# Shaping a minibinder against a DUF5675 protein

The target is a DUF5675 domain-containing protein from a Flavobacteriaceae bacterium.

Target sequence: MLNVVIKRSYLPTCVMGKMEIDGLPFYTIERPWLDNTPFKSCIPEGDYVCKKYTSKRFPDVWEIEDVPGRTHILLHQGNFVEDVVGCIAVGLSVSDDSFMVKDSRLAFDSLRKMLPETFTLQIESAEIDTWL

Starting binder: QLTDEEKVDLAIQFTEQYFRGEITREQLYEKIRNRAGLSDRQYEELKEIMDAFIEGVNPRSFYSMSANFQLYGQLMDLFAQ

Modelled complex:
């Protein structure tokens, strides 16, 4: 099973992360950690199973399963921290002068071609904060 | 008789009215209770879900896929009890 690792850095206004898939870099944005509070906090570090979820309302995303104290957490398209309320959004790069990810639509189109229906996601702290 | 999905769609519409300042939080909860036909147990759980949502989500985030998927899913789970 493919294993994807997000190495995240905790910043005052958001959480920024890096992940690599088939040698290609992707960047993530999440909410700050706020005690795993629903709709406010990023999810806990740990190992998760992600499953492809598709419906008319929410086409072609991945759901992160079995998050402690949380439900319905997605890996999805979004550029700004306001686009995520506990979920994870993905971009191709980070902004030089704002805490955001860029080109999320193109990034997620790539993920739809590269990621299998089911994969494992490991979320851990980065050892060195390289986002600022 | 409304399907669970139709009940959730109404709940989301009422939540939009709340964020526009058209109804109070208490009116929002009562509208959902009445249209979804909630038991007392479901109504207490609704209040917990909606209190957390309203405290965590602002008007800009309300239309995000993140907020919509989480709220939609939690309300579908609640109404299916």
């Amino acid at each position: 099973m493919l294993n994807v690792v997000i190495k995240r850095s905790y910043l005052p206004t958001c959480v920024m992360g890096k992940m690599e898939i088939d040698g290609l870099p992707f960047y993530t944005i999440e909410r700050p950690w706020l005690d795993n509070t629903p709709f406010k906090s990023c999810i806990p570090e740990g190992d998760y199973v992600c499953k492809k979820y598709t419906s008319k309302r929410f086409p072609d995303v991945w759901e992160i399963e079995d998050v402690p104290g949380r439900t319905h957490i997605l890996l999805h398209q979004g550029n700004f921290v306001e686009d995520v309320v506990g979920c994870i959004a993905v971009g191709l790069s980070v902004s030089d002068d704002s805490f955001m990810v860029k080109d999320s639509r193109l990034a997620f189109d790539s993920l739809r071609k590269m990621l299998p229906e089911t994969f494992t996601l490991q979320i851990e702290s980065a050892e060195i904060d390289t986002w600022l | 008789q409304l399907t669970d999905e139709e009940k959730v769609d109404l709940a989301i519409q009422f939540t939009e009215q709340y964020f526009r300042g058209e109804i109070t939080r208490e009116q929002l909860y009562e509208k959902i209770r009445n249209r979804a036909g909630l038991s007392d147990r479901q109504y207490e759980e609704l209040k917990e879900i909606m209190d957390a949502f309203i405290e965590g989500v602002n008007p800009r985030s309300f239309y995000s896929m993140s907020a919509n998927f989480q709220l939609y899913g939690q309300l579908m789970d609640l109404f299916a009890q």

Every structure and binding outcome here is a prediction drawn from a modeled interface, not a measurement.

## Helix 4 and the loop leading into it

The first candidate carries two swaps, R20K and M65I. The binder's Arg20, in helix 1, has no lasting contact with the target, while Met65, at the start of helix 4, lies against target Phe58, Leu74 and His76. The pair is predicted to improve binding, and both swaps are kept. Lys20 stays off the interface, Ile65 retains only His76, and binder Arg60 leaves target Glu82, so the contacts do not explain the gain.

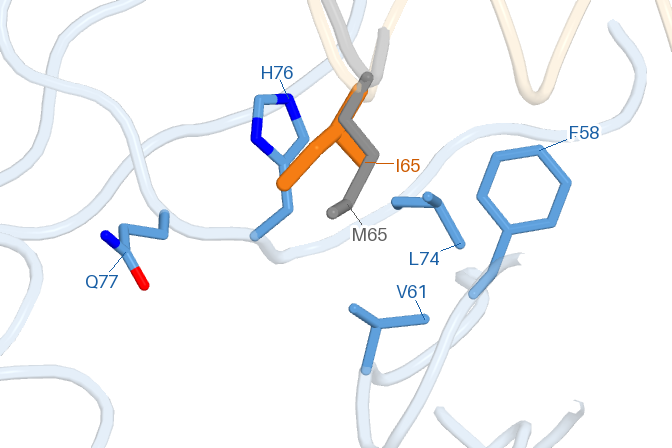
M65I near target Phe58, Leu74 and His76, with the old side chain gray, the new one orange and target residues blue. Each close-up shows one of several predicted models, with close polar atoms joined by dashes; the text counts only contacts that most of the models share.

Next, I65E and Q74F replace the isoleucine on target His76 and a helix 4 glutamine that grazes target Phe39, Thr71 and His72. Compared with the best design so far, this is predicted to impair binding. Phe74 settles against Phe39 and His72, while Glu65 shifts onto target Phe58. Placing a carboxylate against that ring probably costs more than the new packing returns.

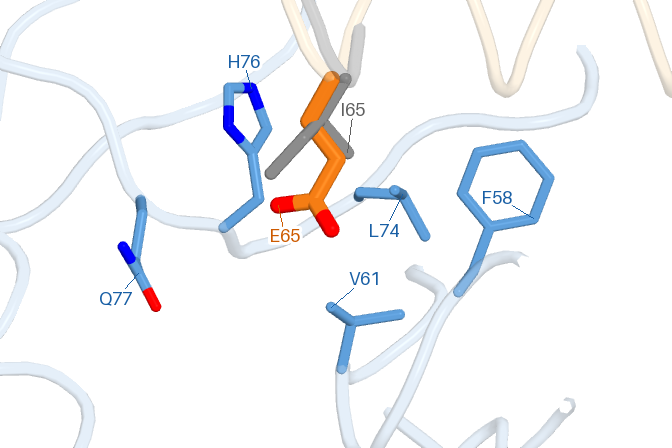
I65E beside target Phe58, Leu74 and His76.

I12R changes a helix 1 residue that brushes target Arg57, and S61R a loop serine that hydrogen-bonds to target Arg31 and the Glu82 backbone. Together they are predicted to impair binding severely. The binder can no longer be placed reliably, leaving no contacts to read, but both new arginines could be repelled by the target's own.

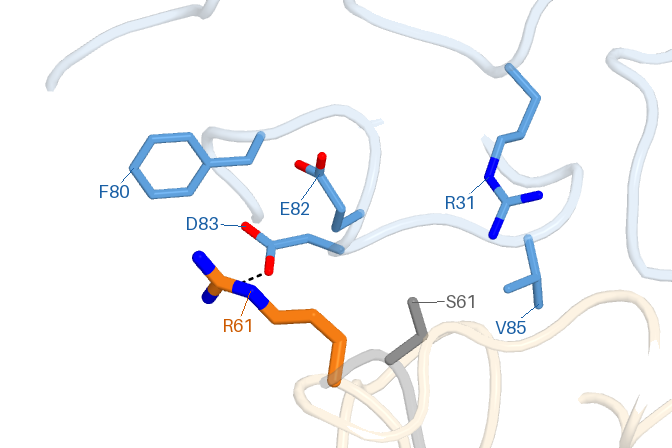
S61R with target Arg31, Glu82 and Asp83.

The next candidate combines S64K, where the loop rests on target Asp83, with N68W, where helix 4 meets target Phe58. Predicted binding is greatly impaired, and the model finds no convincing complex. Lysine might seem to suit an aspartate, but either larger side chain could crowd this closely fitted stretch.

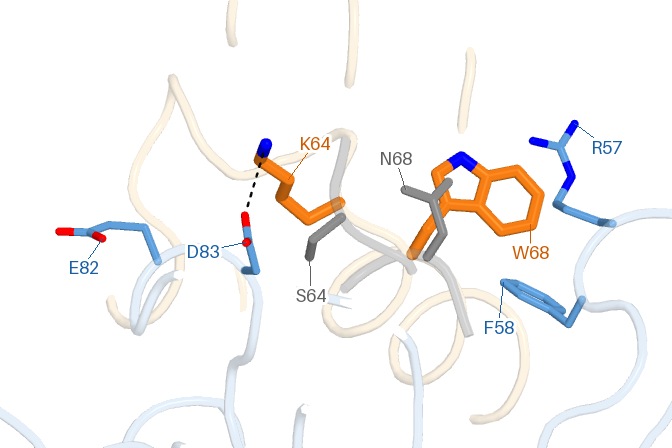
S64K and N68W alongside target Phe58 and Asp83.

S66V and N68L both fall in helix 4. Ser66 nestles among target His76, Val84 and Cys87 and hydrogen-bonds to the Val85 backbone; Asn68 touches target Phe58. These swaps are predicted to impair binding sharply, with no dependable bound arrangement. A branched valine without a hydroxyl may fit the serine's niche poorly, though Leu68 could contribute.

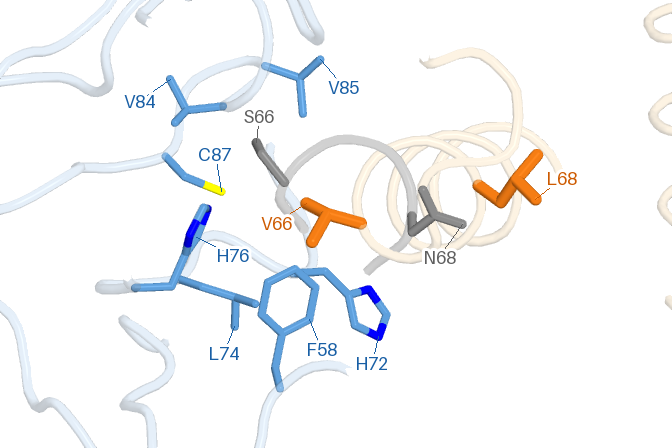
S66V and N68L with target Phe58, His76, Val85 and Cys87.

D9E lengthens the helix 1 acid that forms a salt bridge with target Arg57, and S64Y puts a ring in place of the serine on target Asp83. The prediction is a large impairment of binding, with the binder's position unresolved. Since Glu9 preserves the charge, the bulky tyrosine is the likelier cause.

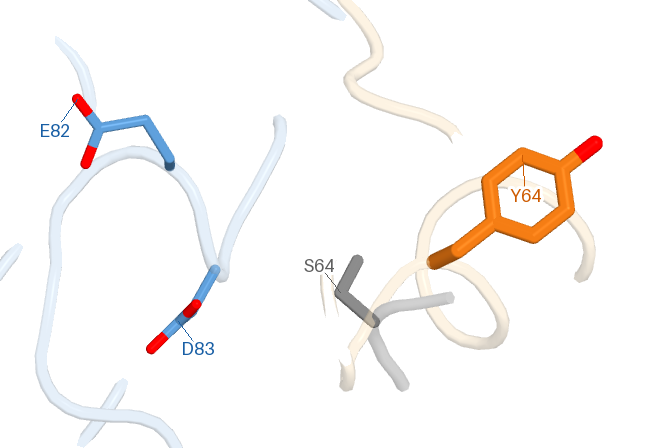
S64Y next to target Glu82 and Asp83.

## The middle of helix 4

Binder Phe69 sits in a pocket formed by target Tyr53, Phe58, Glu63, His72 and Leu74, and Gly73, a turn later, just reaches His72. Changing them through F69M and G73A is predicted to impair binding heavily. No trustworthy pose emerges. Methionine may fill the pocket less well than a flat ring, and alanine's methyl may lack room.

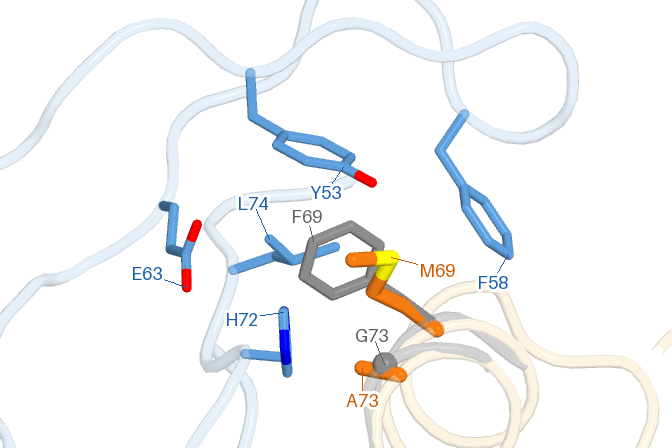
F69M and G73A among target Tyr53, Phe58, His72 and Leu74.

F69H with G73A offers that pocket a smaller, polar ring and again replaces the glycine by target His72. Binding is predicted to be strongly impaired, and the placement is again uncertain. Histidine may be costly to bury here, but because both candidates share Ala73, neither isolates position 69.

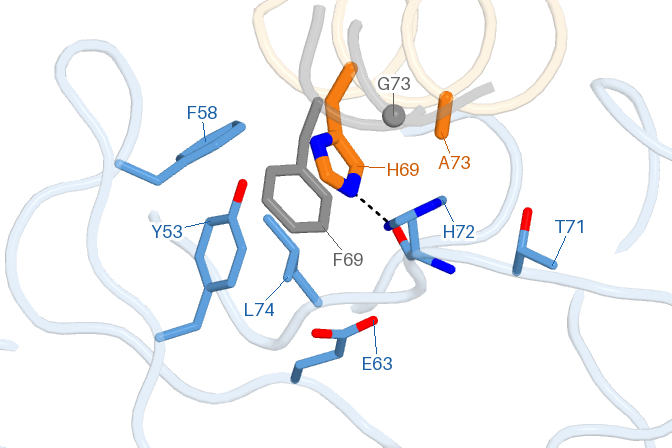
F69H and G73A with target Tyr53, Phe58, Glu63 and His72.

F53Y and Q70L alter two binder residues that lean on target Phe39, from helices 3 and 4 respectively. Gln70 also touches target His72 and hydrogen-bonds to the Val85 backbone. This candidate is predicted to impair binding greatly and yields no reliable complex. Leucine cannot make that side-chain bond, a plausible cause, although tyrosine's added hydroxyl may also interfere.

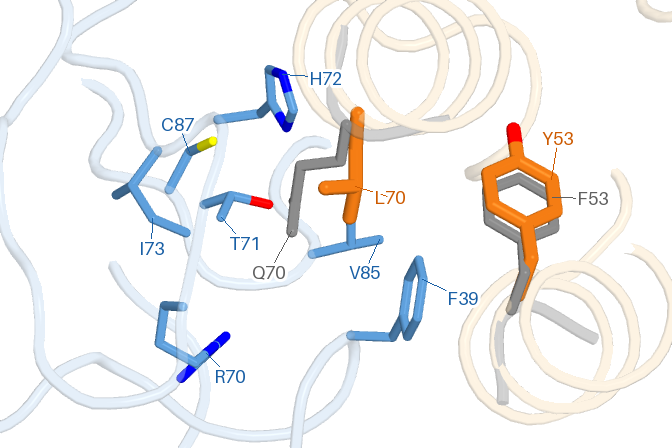
Q70L and F53Y near target Phe39, His72 and Val85.

S64N puts an amide at the loop's contact with target Asp83, while F69Y adds a hydroxyl to the ring between target Tyr53, Phe58 and Leu74. The combination is predicted to impair binding substantially. Yet Asn64 hydrogen-bonds to the backbone of target Glu82 and Asp83, and Tyr69 keeps its packing and bonds to target Glu63. Binder Glu55 does leave target Lys40, but the contacts hardly explain the result. Perhaps the new bonds fail to repay the cost of stripping water from polar groups.

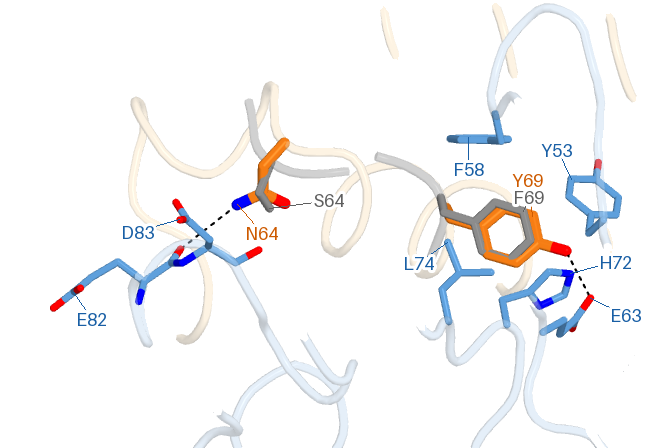
F69Y and S64N with target Phe58, Glu63, Glu82 and Asp83.

## The flanks at target Phe39 and Arg57

Q27E changes a helix 2 residue with no regular target partner, and Q74Y replaces the glutamine skimming target Phe39, Thr71 and His72. This is predicted to improve binding and becomes the best design so far. Tyr74 packs against Phe39 and His72 and hydrogen-bonds to Thr71. Elsewhere, the backbone of binder Gly56 bonds to target Arg31, and binder Arg60 returns to target Glu82. The ring likely helps by covering surface that glutamine left open, though Glu27 is not tested separately.

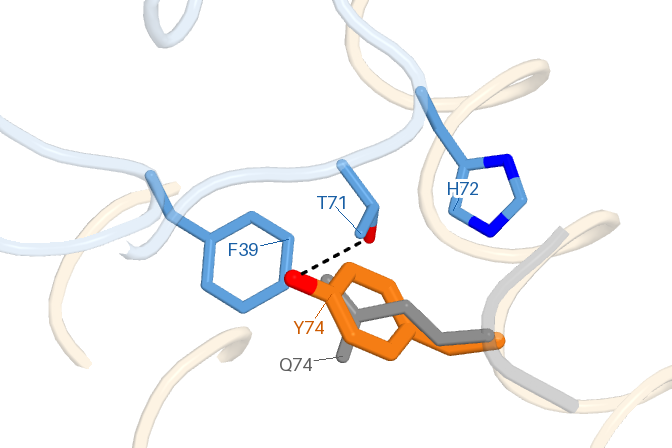
Q74Y beside target Phe39, Thr71 and His72.

On that background, D9Y replaces the salt-bridge partner of target Arg57, and S64Y the serine against target Asp83. The two are predicted to impair binding severely, leaving no credible pose. Losing the charge may hurt, but Tyr64 has now accompanied this result with or without an acid at position 9, which suggests crowding at the loop.

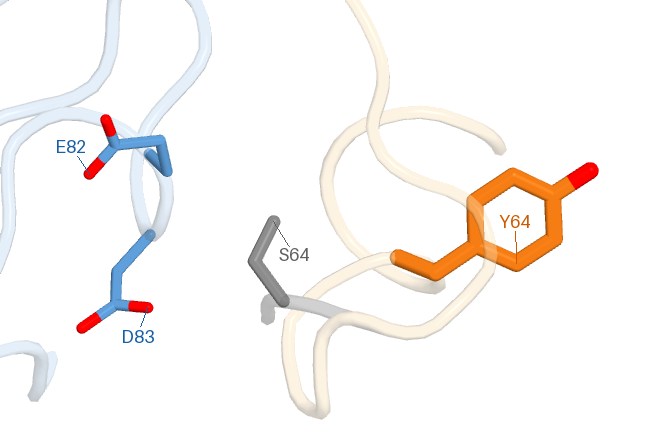
S64Y shown with target Glu82 and Asp83.

G56W and V57I sit where helix 3 ends. Gly56 makes the backbone bond to target Arg31, and Val57 touches target Val85. Here predicted binding is badly impaired. Trp56 spreads over target Thr37, Phe39 and Lys40, and Ile57 reaches Phe39 as well as Val85, but the Arg31 bond goes, as does a salt bridge from binder Glu55 to Lys40. The extra bulk seems to displace more useful polar contacts.

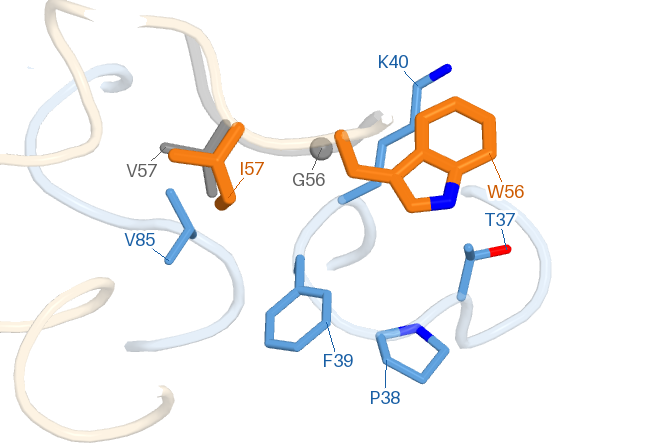
G56W and V57I near target Thr37, Phe39, Lys40 and Val85.

N68Q extends the amide resting on target Phe58, while Y74F removes the hydroxyl bonded to target Thr71. The pair is predicted to improve binding, so both go forward. Gln68 stays on Phe58, Phe74 still covers target Phe39 and His72, and binder Ser66 gains packing against target Val85. The Thr71 bond therefore looks dispensable, although either swap could supply the gain.

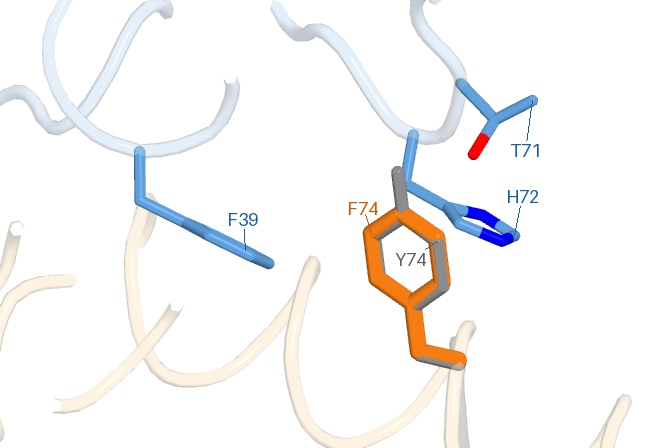
Y74F with target Phe39, Thr71 and His72.

## Along target His76 and His72

S66G strips away the side chain tucked by target His76 and bonded to the Val85 backbone, and Y72I replaces a helix 4 ring lying on target Arg57 and Phe58. Relative to the best design so far, they are predicted to impair binding. Ile72 keeps both partners, but Gly66 makes only glancing contacts, and binder Ser61 loses its bond to target Glu82. Emptying the serine's niche probably loosens the neighboring loop.

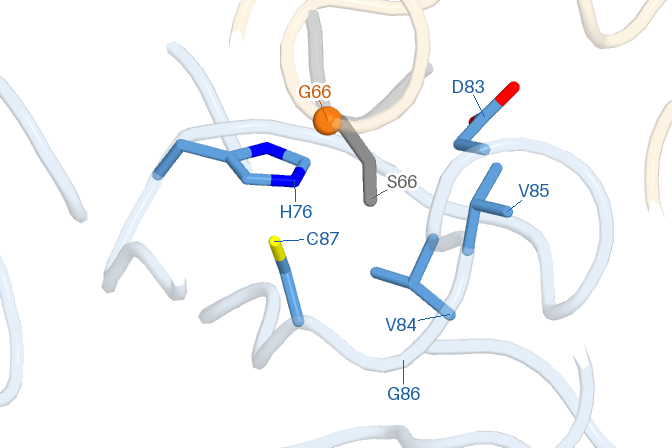
S66G among target His76, Val84, Val85 and Cys87.

A52V enlarges a helix 3 contact with target Phe39, and Q70I replaces the glutamine that touches target Phe39 and His72 and bonds to the Val85 backbone. A large impairment of binding is predicted. Both new residues keep their packing partners, but the Val85 bond vanishes, binder Phe74 leaves Phe39, and binder Gly56 loses target Arg31. As with leucine, the missing amide at position 70 is a reasonable suspect.

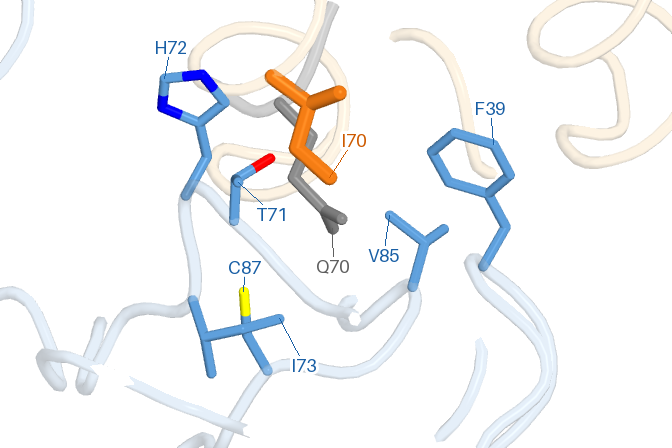
Q70I beside target Phe39, His72 and Val85.

E55D shortens a helix 3 acid now only lightly touching target Lys40, and F69M replaces the ring in the pocket by target Tyr53 and Phe58, this time retaining binder Gly73. The candidate is predicted to impair binding. Asp55 remains marginal, while Met69 holds target Tyr53, Phe58 and Leu74 and adds Val61, but gives up Glu63 and His72. A ring seems to span the pocket better, and the milder loss hints that Ala73 hurt earlier, though the backgrounds differ.

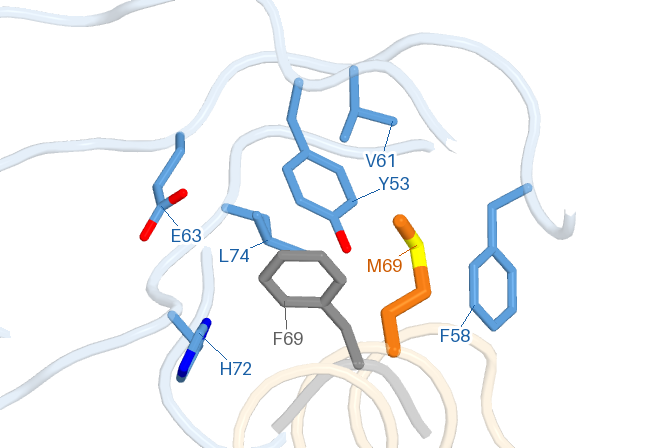
F69M with target Tyr53, Phe58, Val61 and Leu74.

I65H and G73T change the isoleucine on target His76 and the glycine that skims target His72. They are predicted to impair binding sharply. Thr73 packs against His72 and hydrogen-bonds to it, but His65 scarcely reaches the target, and packing is lost between binder Ser66 and target Val85 and between binder Phe69 and target Glu63. Threonine may wedge the helix outward while histidine weakens its first turn's hold.

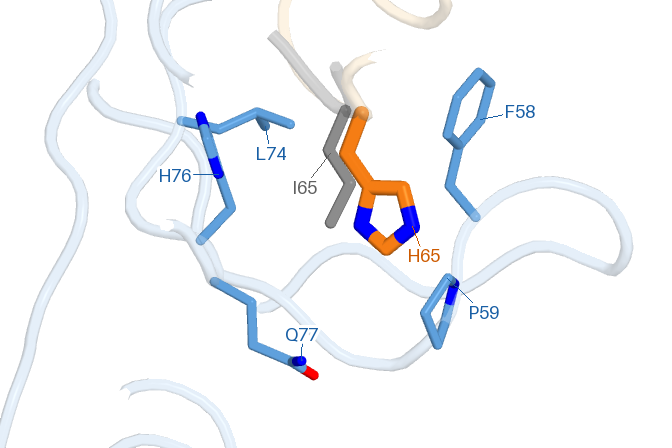
I65H near target Phe58, Leu74 and His76.

## The whole interface

The best design overall carries R20K, Q27E, M65I, N68Q and Q74F, a set predicted to improve binding greatly over the start, with a confidently modeled interface.

Final binder: QLTDEEKVDLAIQFTEQYFKGEITREELYEKIRNRAGLSDRQYEELKEIMDAFIEGVNPRSFYSISAQFQLYGFLMDLFAQ

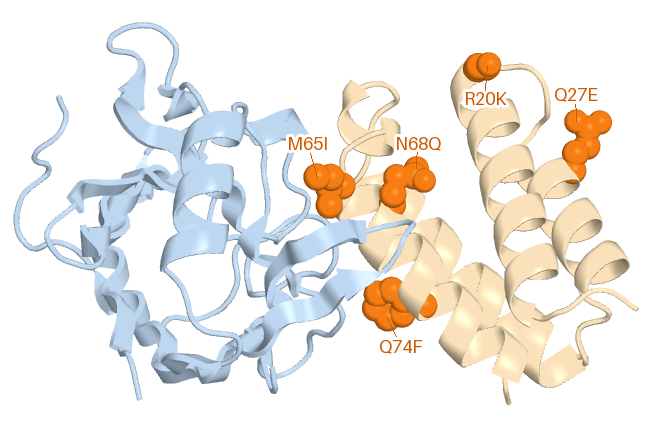
The final complex, with the target pale blue, the binder pale orange and side chains that differ from the start as orange spheres.

Because swaps always come in pairs, preferences at single positions are inferences. The predictions favor an interface carried by binder helix 4: phenylalanine at 69 in the pocket around target Tyr53, Phe58 and Leu74, with serine at 66 and glutamine at 70 hydrogen-bonding to the target's Val85 backbone. Around these they favor an aliphatic residue at 65 on target His76, an amide at 68 and tyrosine at 72 on target Phe58, glycine at 73, and an aromatic ring at 74 over target Phe39 and His72.

At the edges, the predictions favor keeping binder Asp9 paired with target Arg57, binder Ala52 and Phe53 on target Phe39, and binder Gly56, Ser61 and Ser64 small. They disfavor bulk in and around that loop, polar residues at 65 or 69, and hydrophobic replacements at 66 or 70. They give little reward for extra contacts that bury polar groups or disturb those already in place.